Computed sequence changes in a nanobody against a viral anti-sigma 70 protein

The binder covers a mostly helical surface of the target, where greasy side chains lie between patches of acidic and basic ones and a short loop adds to one edge. The target is the anti-sigma 70 protein from Straboviridae, a family of tailed phages, and the binder is a nanobody. All structures and binding effects described here were computed, none was measured, and whether any of these designs really binds is unknown. Residues are numbered sequentially along each chain.

Target sequence: MLEDIRDIFAVVSILIKFEREDIFQNPNLFIEFLNELGFRSNGRALTRQNFTKMIQSLSEADKTEMIEEFNEGHKAIYAMIEMHTNRG

Starting nanobody: EVQLQESGGGLVQAGGSLRLSCAASGSSVSNLNMGWYRQAPGKQREVVAVIFSNGLALYVDSVKGRFTISRDNAKNTVYLQMNSLKPEDTAVYYCNVIFERFVENAEWGKGTLVTVSS

In the starting model, the binder's CDR2 supplied most of the greasy contact. V50, F52, L56 and L58 lay against the target's I14, L15, F18, F33 and L37, with framework residues V47 and V60 also on F18. N54 hydrogen-bonded to the target's E36. From CDR3, I98 met I14, F99 covered D7, A10 and V11, and R101 formed a salt bridge with E69 while sitting close to R6, which has the same charge. This design was the first reference.

Round 1 combined N to Y at position 54 with R to W at position 101. The result was a far poorer predicted binder, and the reference stayed. N54 in CDR2 had bonded to E36 and touched L37, and R101 in CDR3 had paired with E69. The variant's interface could not be modelled with confidence, so its new contacts are unknown. Tyrosine is much larger than asparagine and may not have fitted at 54.

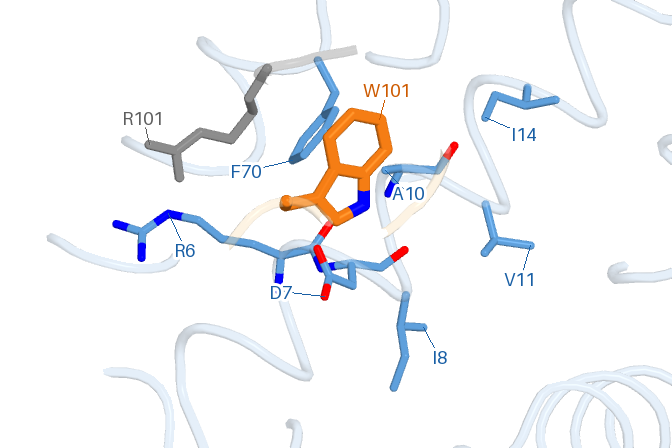
R to W at position 101, with the variant laid onto the earlier design's pose, near the target's R6, D7 and V11; the old side chain is gray, the new one orange and the target blue. Dashes in these pictures mark polar contacts in a single prediction; the text goes by what most predictions agree on, which may be fewer bonds.

Round 2 changed two CDR2 residues, L to P at position 56 and L to I at position 58. This was a far poorer predicted binder than the reference, which was kept. L56 had covered F33, and L58 had covered F18 and R20; neither replacement could be placed reliably. Proline stiffens the backbone, which may have disturbed this stretch.

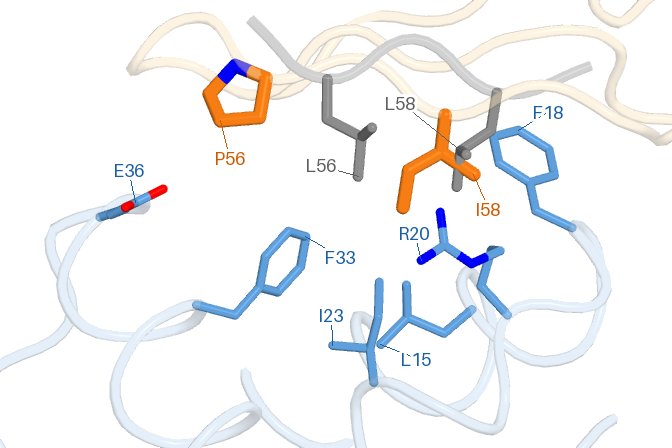
L to P at position 56 and L to I at position 58, near the target's F18, R20 and F33.

Round 3 brought in S to F at position 53, L to W at position 56 and F to Y at position 99. Again the predicted binder was far poorer, and the reference did not move. S53 had only brushed E36 and L37, L56 had rested on F33, and F99 on D7, A10 and V11. The model gave no dependable interface for the variant. Tryptophan is much bulkier than leucine and may have crowded F33.

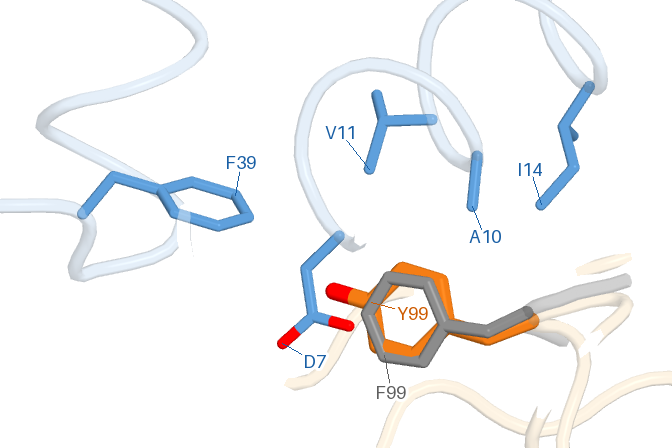
F to Y at position 99, near the target's D7, A10 and V11.

Round 4 paired F to I at position 52 with E to I at position 100. Compared with the reference, which was retained, it was a far poorer predicted binder. F52 in CDR2 had covered I14, L15, F33 and L37, whereas E100 in CDR3 had made only slight contact with A10, S13 and F70. The variant's contacts could not be resolved. Isoleucine is smaller than phenylalanine and has no ring, so it probably fills less of the space among those four target residues.

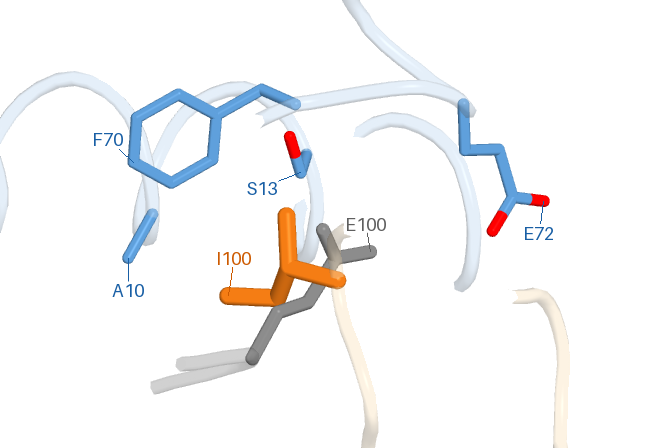
E to I at position 100, near the target's A10, S13 and F70.

Round 5 tested N to L at position 54 alongside E to H at position 104. It was a far poorer predicted binder, leaving the reference as it was. E104 had no steady contact with the target, but N54 had its hydrogen bond to E36. No trustworthy pose emerged for the variant. A leucine side chain cannot hydrogen-bond, so the loss of that link is a likely contributor.

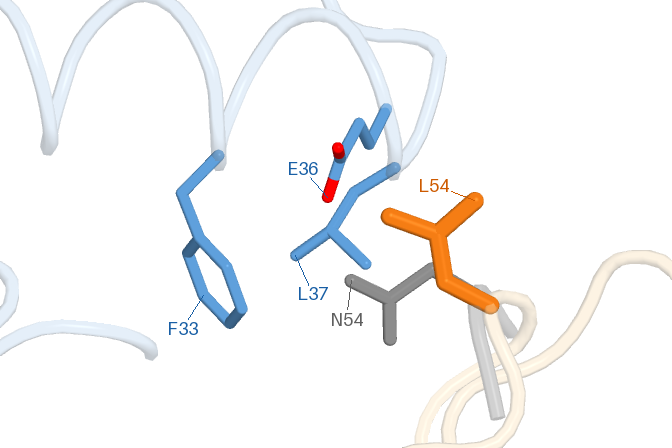
N to L at position 54, with the variant laid onto the earlier design's pose, near the target's F33, E36 and L37.

Round 6 made three changes: L to F at position 58, I to T at position 98 and R to A at position 101. A far poorer predicted binder resulted, and the reference was unchanged. The old residues had met F18 and R20, I14, and E69 respectively. Where the new ones would sit is uncertain. Threonine is more polar than isoleucine, which may suit the greasy I14 less well.

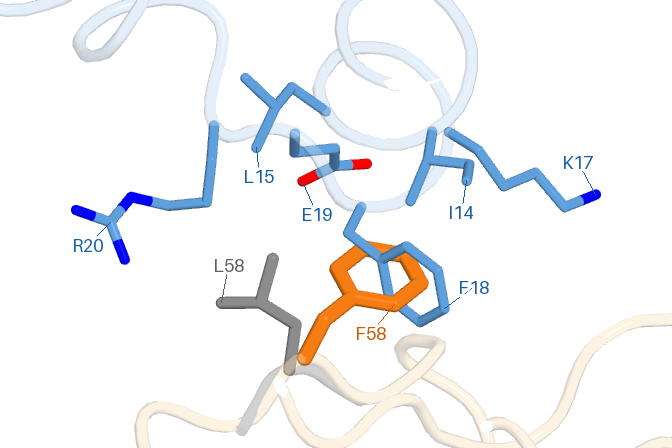
L to F at position 58, with the variant laid onto the earlier design's pose, near the target's K17, F18 and R20.

Round 7 joined V to T at position 50, L to A at position 56 and Y to D at position 59, all in CDR2. The reference held, as this too was a far poorer predicted binder. V50 had rested on I14 and F18, L56 on F33, while Y59 had just grazed F18. The variant could not be docked convincingly in the model. Alanine is much smaller than leucine and would be expected to leave F33 less covered.

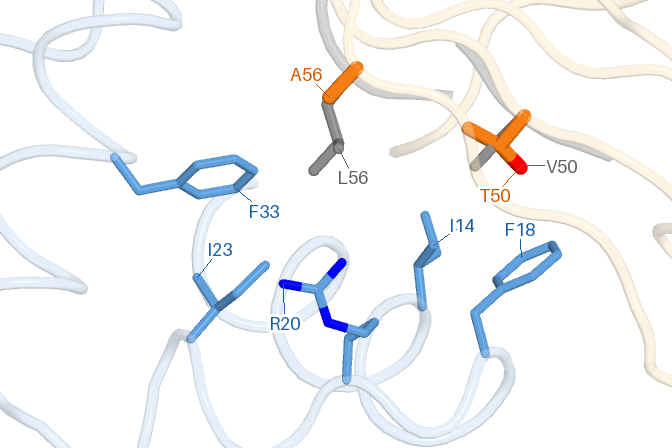
V to T at position 50 and L to A at position 56, with the variant laid onto the earlier design's pose, near the target's I14, F18 and F33.

Round 8 put L to T at position 58 together with E to L at position 100. The outcome was a far poorer predicted binder, so the reference carried on. L58 had covered F18 and R20, and E100 had made only light contact. The new contacts could not be read. Threonine is smaller and more polar than leucine, a probable drawback beside F18.

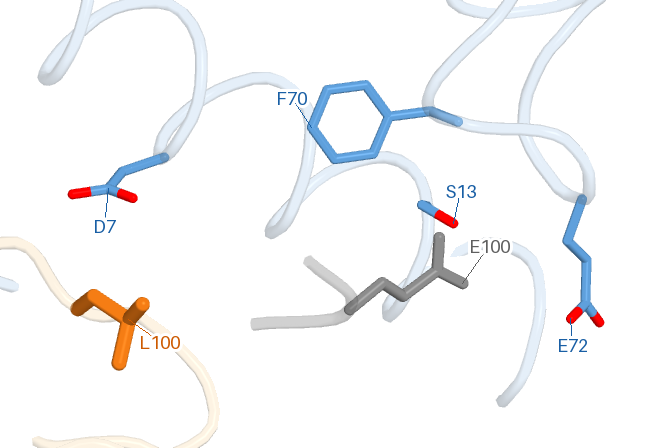
E to L at position 100, with the variant laid onto the earlier design's pose, near the target's D7, S13 and F70.

Round 9 consisted of S to T at position 28, S to I at position 53 and F to L at position 99. This was a better predicted binder than the reference and replaced it. Position 28, in CDR1, had no steady contact before or after. I53 now lay against L37, which S53 had only brushed, while L99 made lighter contact with D7 and V11 than F99 had. The greasy match between I53 and L37 may have helped, though the three changes were not separated.

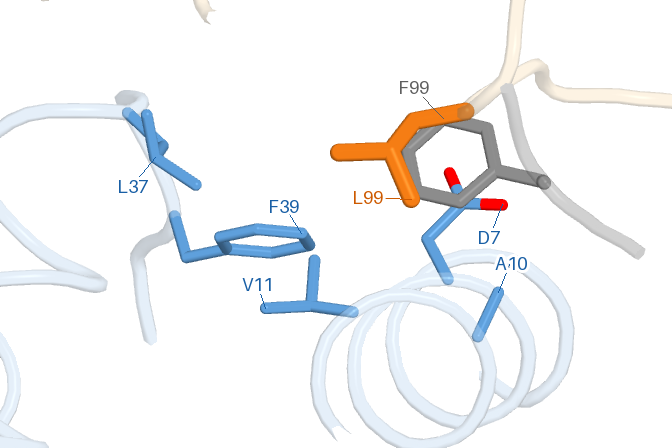
F to L at position 99, with the old binder laid onto the new pose, near the target's D7, A10 and V11.

Round 10 introduced R to S at position 101 and V to A at position 103. It proved a better predicted binder and became the reference. In the round 9 design, R101 had only slight contact with E3 and D7. S101 rested on E3 and hydrogen-bonded to D7, through its backbone and also through its side chain. Position 103 had no steady contact either way. The small polar serine probably suited this acidic patch.

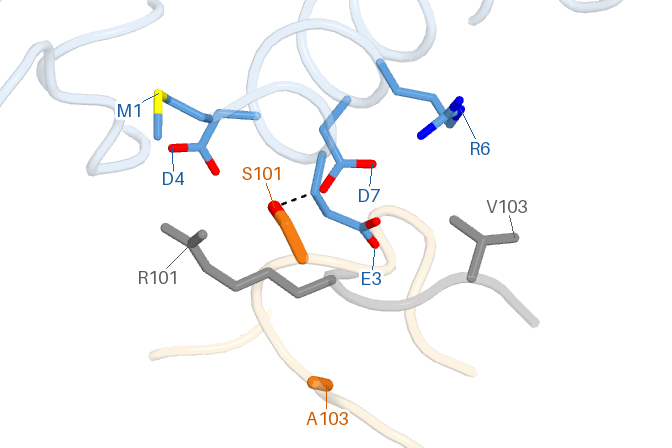
R to S at position 101 and V to A at position 103, near the target's E3, D4 and D7.

Round 11 tried L to Y at position 99 with S to N at position 101. This made a poorer predicted binder, and the reference stayed. L99, which in the reference covered D7, A10 and V11, gave way to a tyrosine that touched D7, V11 and F39. N101 had no steady contact, so the bonds to D7 were gone, a plausible cost.

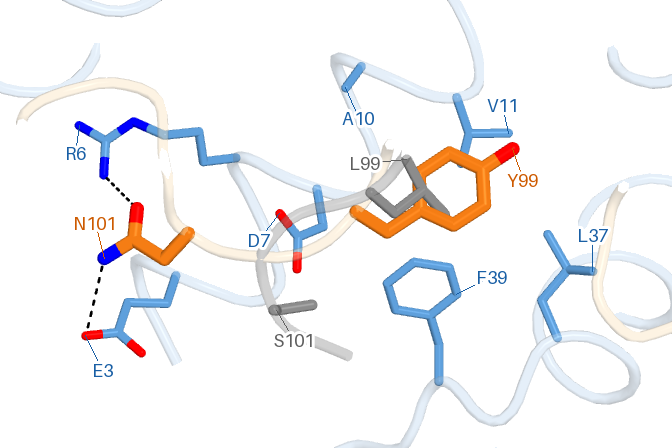
L to Y at position 99 and S to N at position 101, near the target's E3, D7 and F39.

Round 12 used N to L at position 54, Y to R at position 59 and I to L at position 98. It was a far poorer predicted binder, and the reference was kept. N54 had been bonded to E36, I98 had rested on I14, and Y59 had only skimmed F18. The variant's interface was too uncertain to interpret. As before, leucine at 54 could not replace the hydrogen bond, which may have mattered.

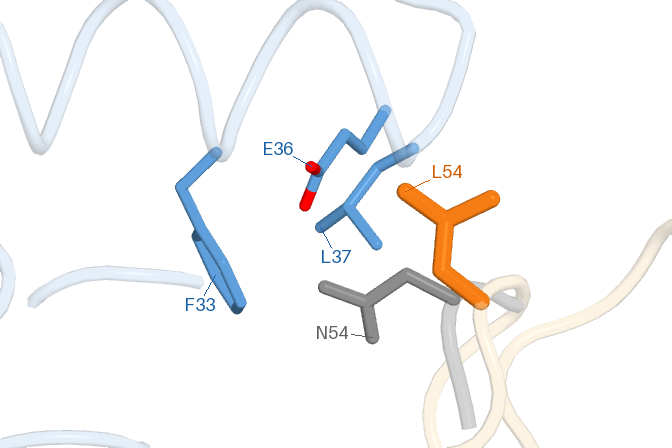
N to L at position 54, with the variant laid onto the earlier design's pose, near the target's F33, E36 and L37.

Round 13 carried Y to D at position 59, I to V at position 98 and L to V at position 99. A poorer predicted binder came of it, with no change of reference. D59 still only grazed F18, and V98 still met I14. V99, however, kept D7 but lost A10 and V11. Valine is smaller than leucine, which probably explains the reduced contact.

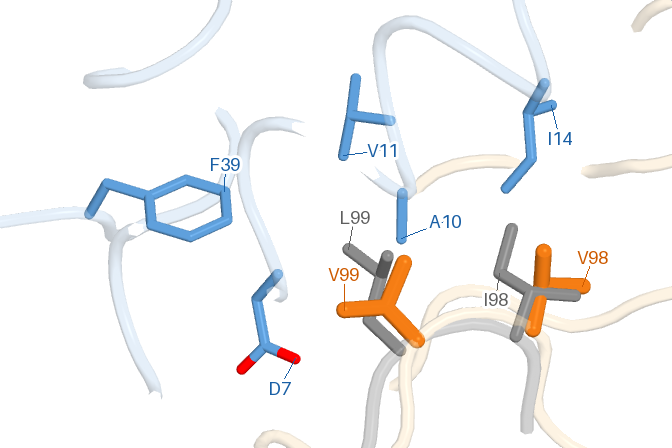
I to V at position 98 and L to V at position 99, near the target's D7, A10, V11 and I14.

Round 14 assembled V to R at position 50, S to N at position 101 and F to W at position 102. The reference survived, since this was a poorer predicted binder. R50 touched I14 as well as F18, F52 gained V11 and I14, and W102 made scattered light contacts. N101 again had no steady contact. Losing the bonds between position 101 and D7 may have outweighed the gains.

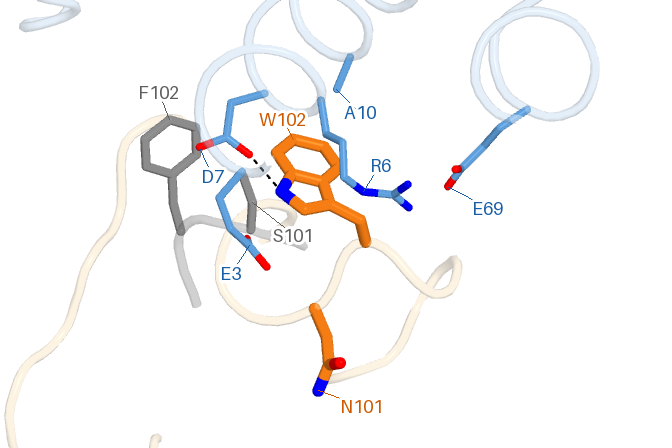
S to N at position 101 and F to W at position 102, with the old binder laid onto the new pose, near the target's E3, R6, D7 and E69.

Round 15 matched N to K at position 54 with S to G at position 101. It was a far poorer predicted binder, and the reference remained. K54 still lay against E36 and L37 but without the hydrogen bond. G101 lost E3 and D7, only brushing A10 and F70, and L58 lost R20. The missing hydrogen bonds at both positions are the likeliest cause.

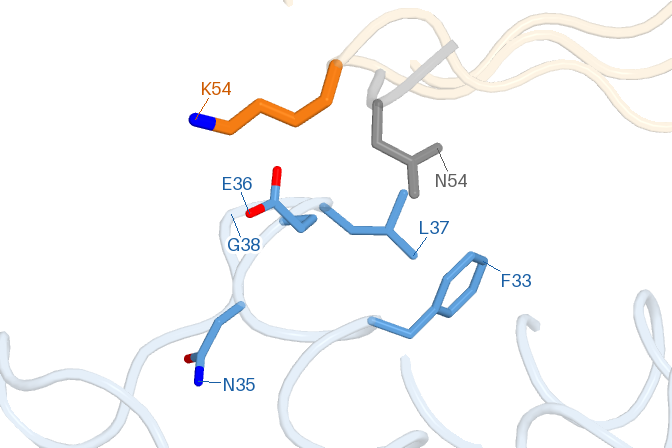
N to K at position 54, near the target's F33, E36 and L37.

Round 16 changed three neighbors in CDR3: E to R at position 100, S to R at position 101 and F to G at position 102. This was a better predicted binder and became the reference. R100 kept its backbone hydrogen bond to D7 and added a salt bridge with E3, despite lying close to R6. R101 paired with D4, kept a backbone bond to D7, covered D7 and F39, and reached the backbone of G38 with its side chain. G102 had no steady contact, and F52 regained I14. Positive charge facing acidic E3 and D4 is a likely reason, though the changes came together.

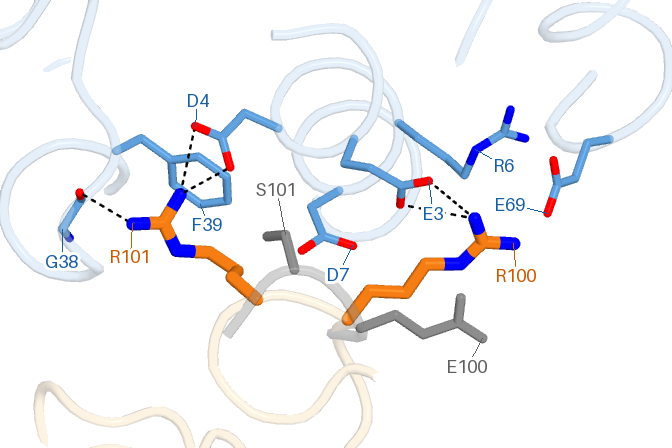
E to R at position 100 and S to R at position 101, near the target's E3, D4, D7 and G38.

Round 17 set F to P at position 52, I to L at position 53 and R to W at position 100. It was a far poorer predicted binder, and the reference was retained. F52 had covered I14, F33 and L37, I53 had met L37, and R100 had paired with E3. No reliable interface could be modelled. Tryptophan carries no charge, so it could not replace the salt bridge, one probable loss.

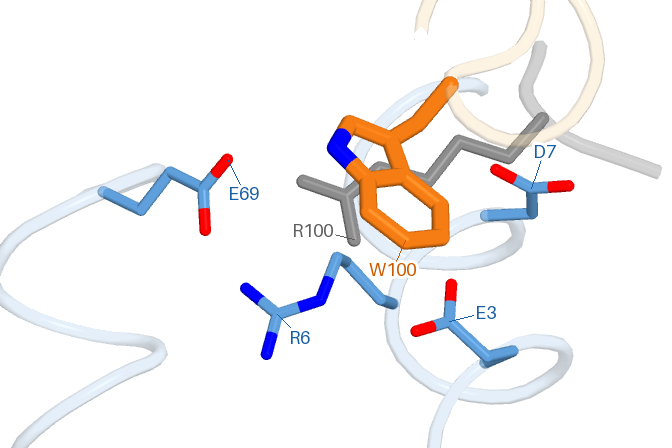
R to W at position 100, with the variant laid onto the earlier design's pose, near the target's E3, R6 and D7.

Round 18 included N to D at position 33, I to F at position 53 and R to H at position 100. The reference again stood, this being a poorer predicted binder. D33 grazed L37 as N33 had, and F53 still covered L37. H100 kept only the backbone bond to D7. R101 swapped D4 and the backbone of G38 for L37 and its backbone. Histidine is smaller and less firmly charged than arginine, which may explain the lost salt bridge with E3.

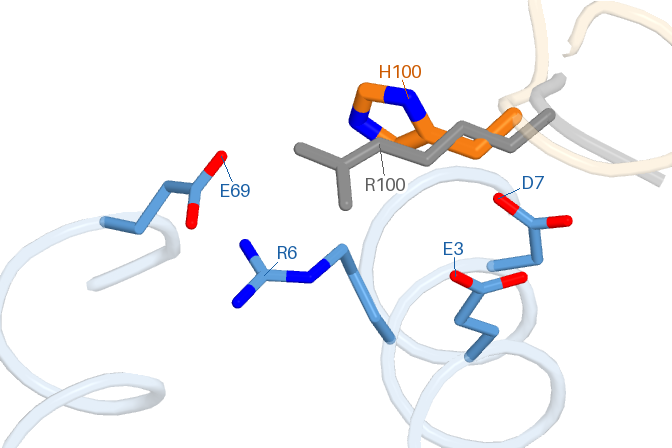
R to H at position 100, near the target's E3, R6 and D7.

The best design was therefore the one from round 16, a far better predicted binder than the starting nanobody. It differs from the start by T28, I53, L99, R100, G102 and A103; position 101 is arginine again, in a new setting.

Final nanobody: EVQLQESGGGLVQAGGSLRLSCAASGSTVSNLNMGWYRQAPGKQREVVAVIFINGLALYVDSVKGRFTISRDNAKNTVYLQMNSLKPEDTAVYYCNVILRRGAENAEWGKGTLVTVSS

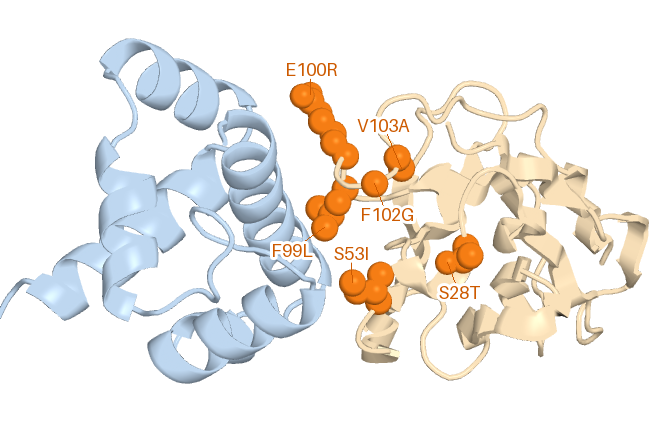
The whole final complex, with the target in pale blue, the binder in pale orange and the side chains that differ from the start as orange spheres.

Taken together, the predictions favor a binder that lays a greasy CDR2 over the target's I14, F18, F33 and L37. They favor keeping V50, phenylalanine at 52, and leucine at 56 and 58, since every replacement tried there fell in a poorer design, though always alongside other changes. Isoleucine at 53 suits L37. Asparagine at 54 looks worth keeping for its bond to E36: tyrosine, leucine and lysine all appeared in far poorer designs.

In CDR3, the predictions favor a greasy residue at 98 against I14, with isoleucine the safest choice, and leucine at 99 over D7, A10 and V11; valine there lost contact. Arginines at 100 and 101 suit the acidic E3, D4 and D7, while tryptophan or histidine at 100 came with poorer predictions. Serine at 101 also served before the arginines arrived, but asparagine and glycine lost its bonds to D7. The choices to avoid are proline in CDR2, small or polar replacements beneath the greasy patch, and uncharged residues facing E3. Because no change was tested alone, each of these lessons remains provisional.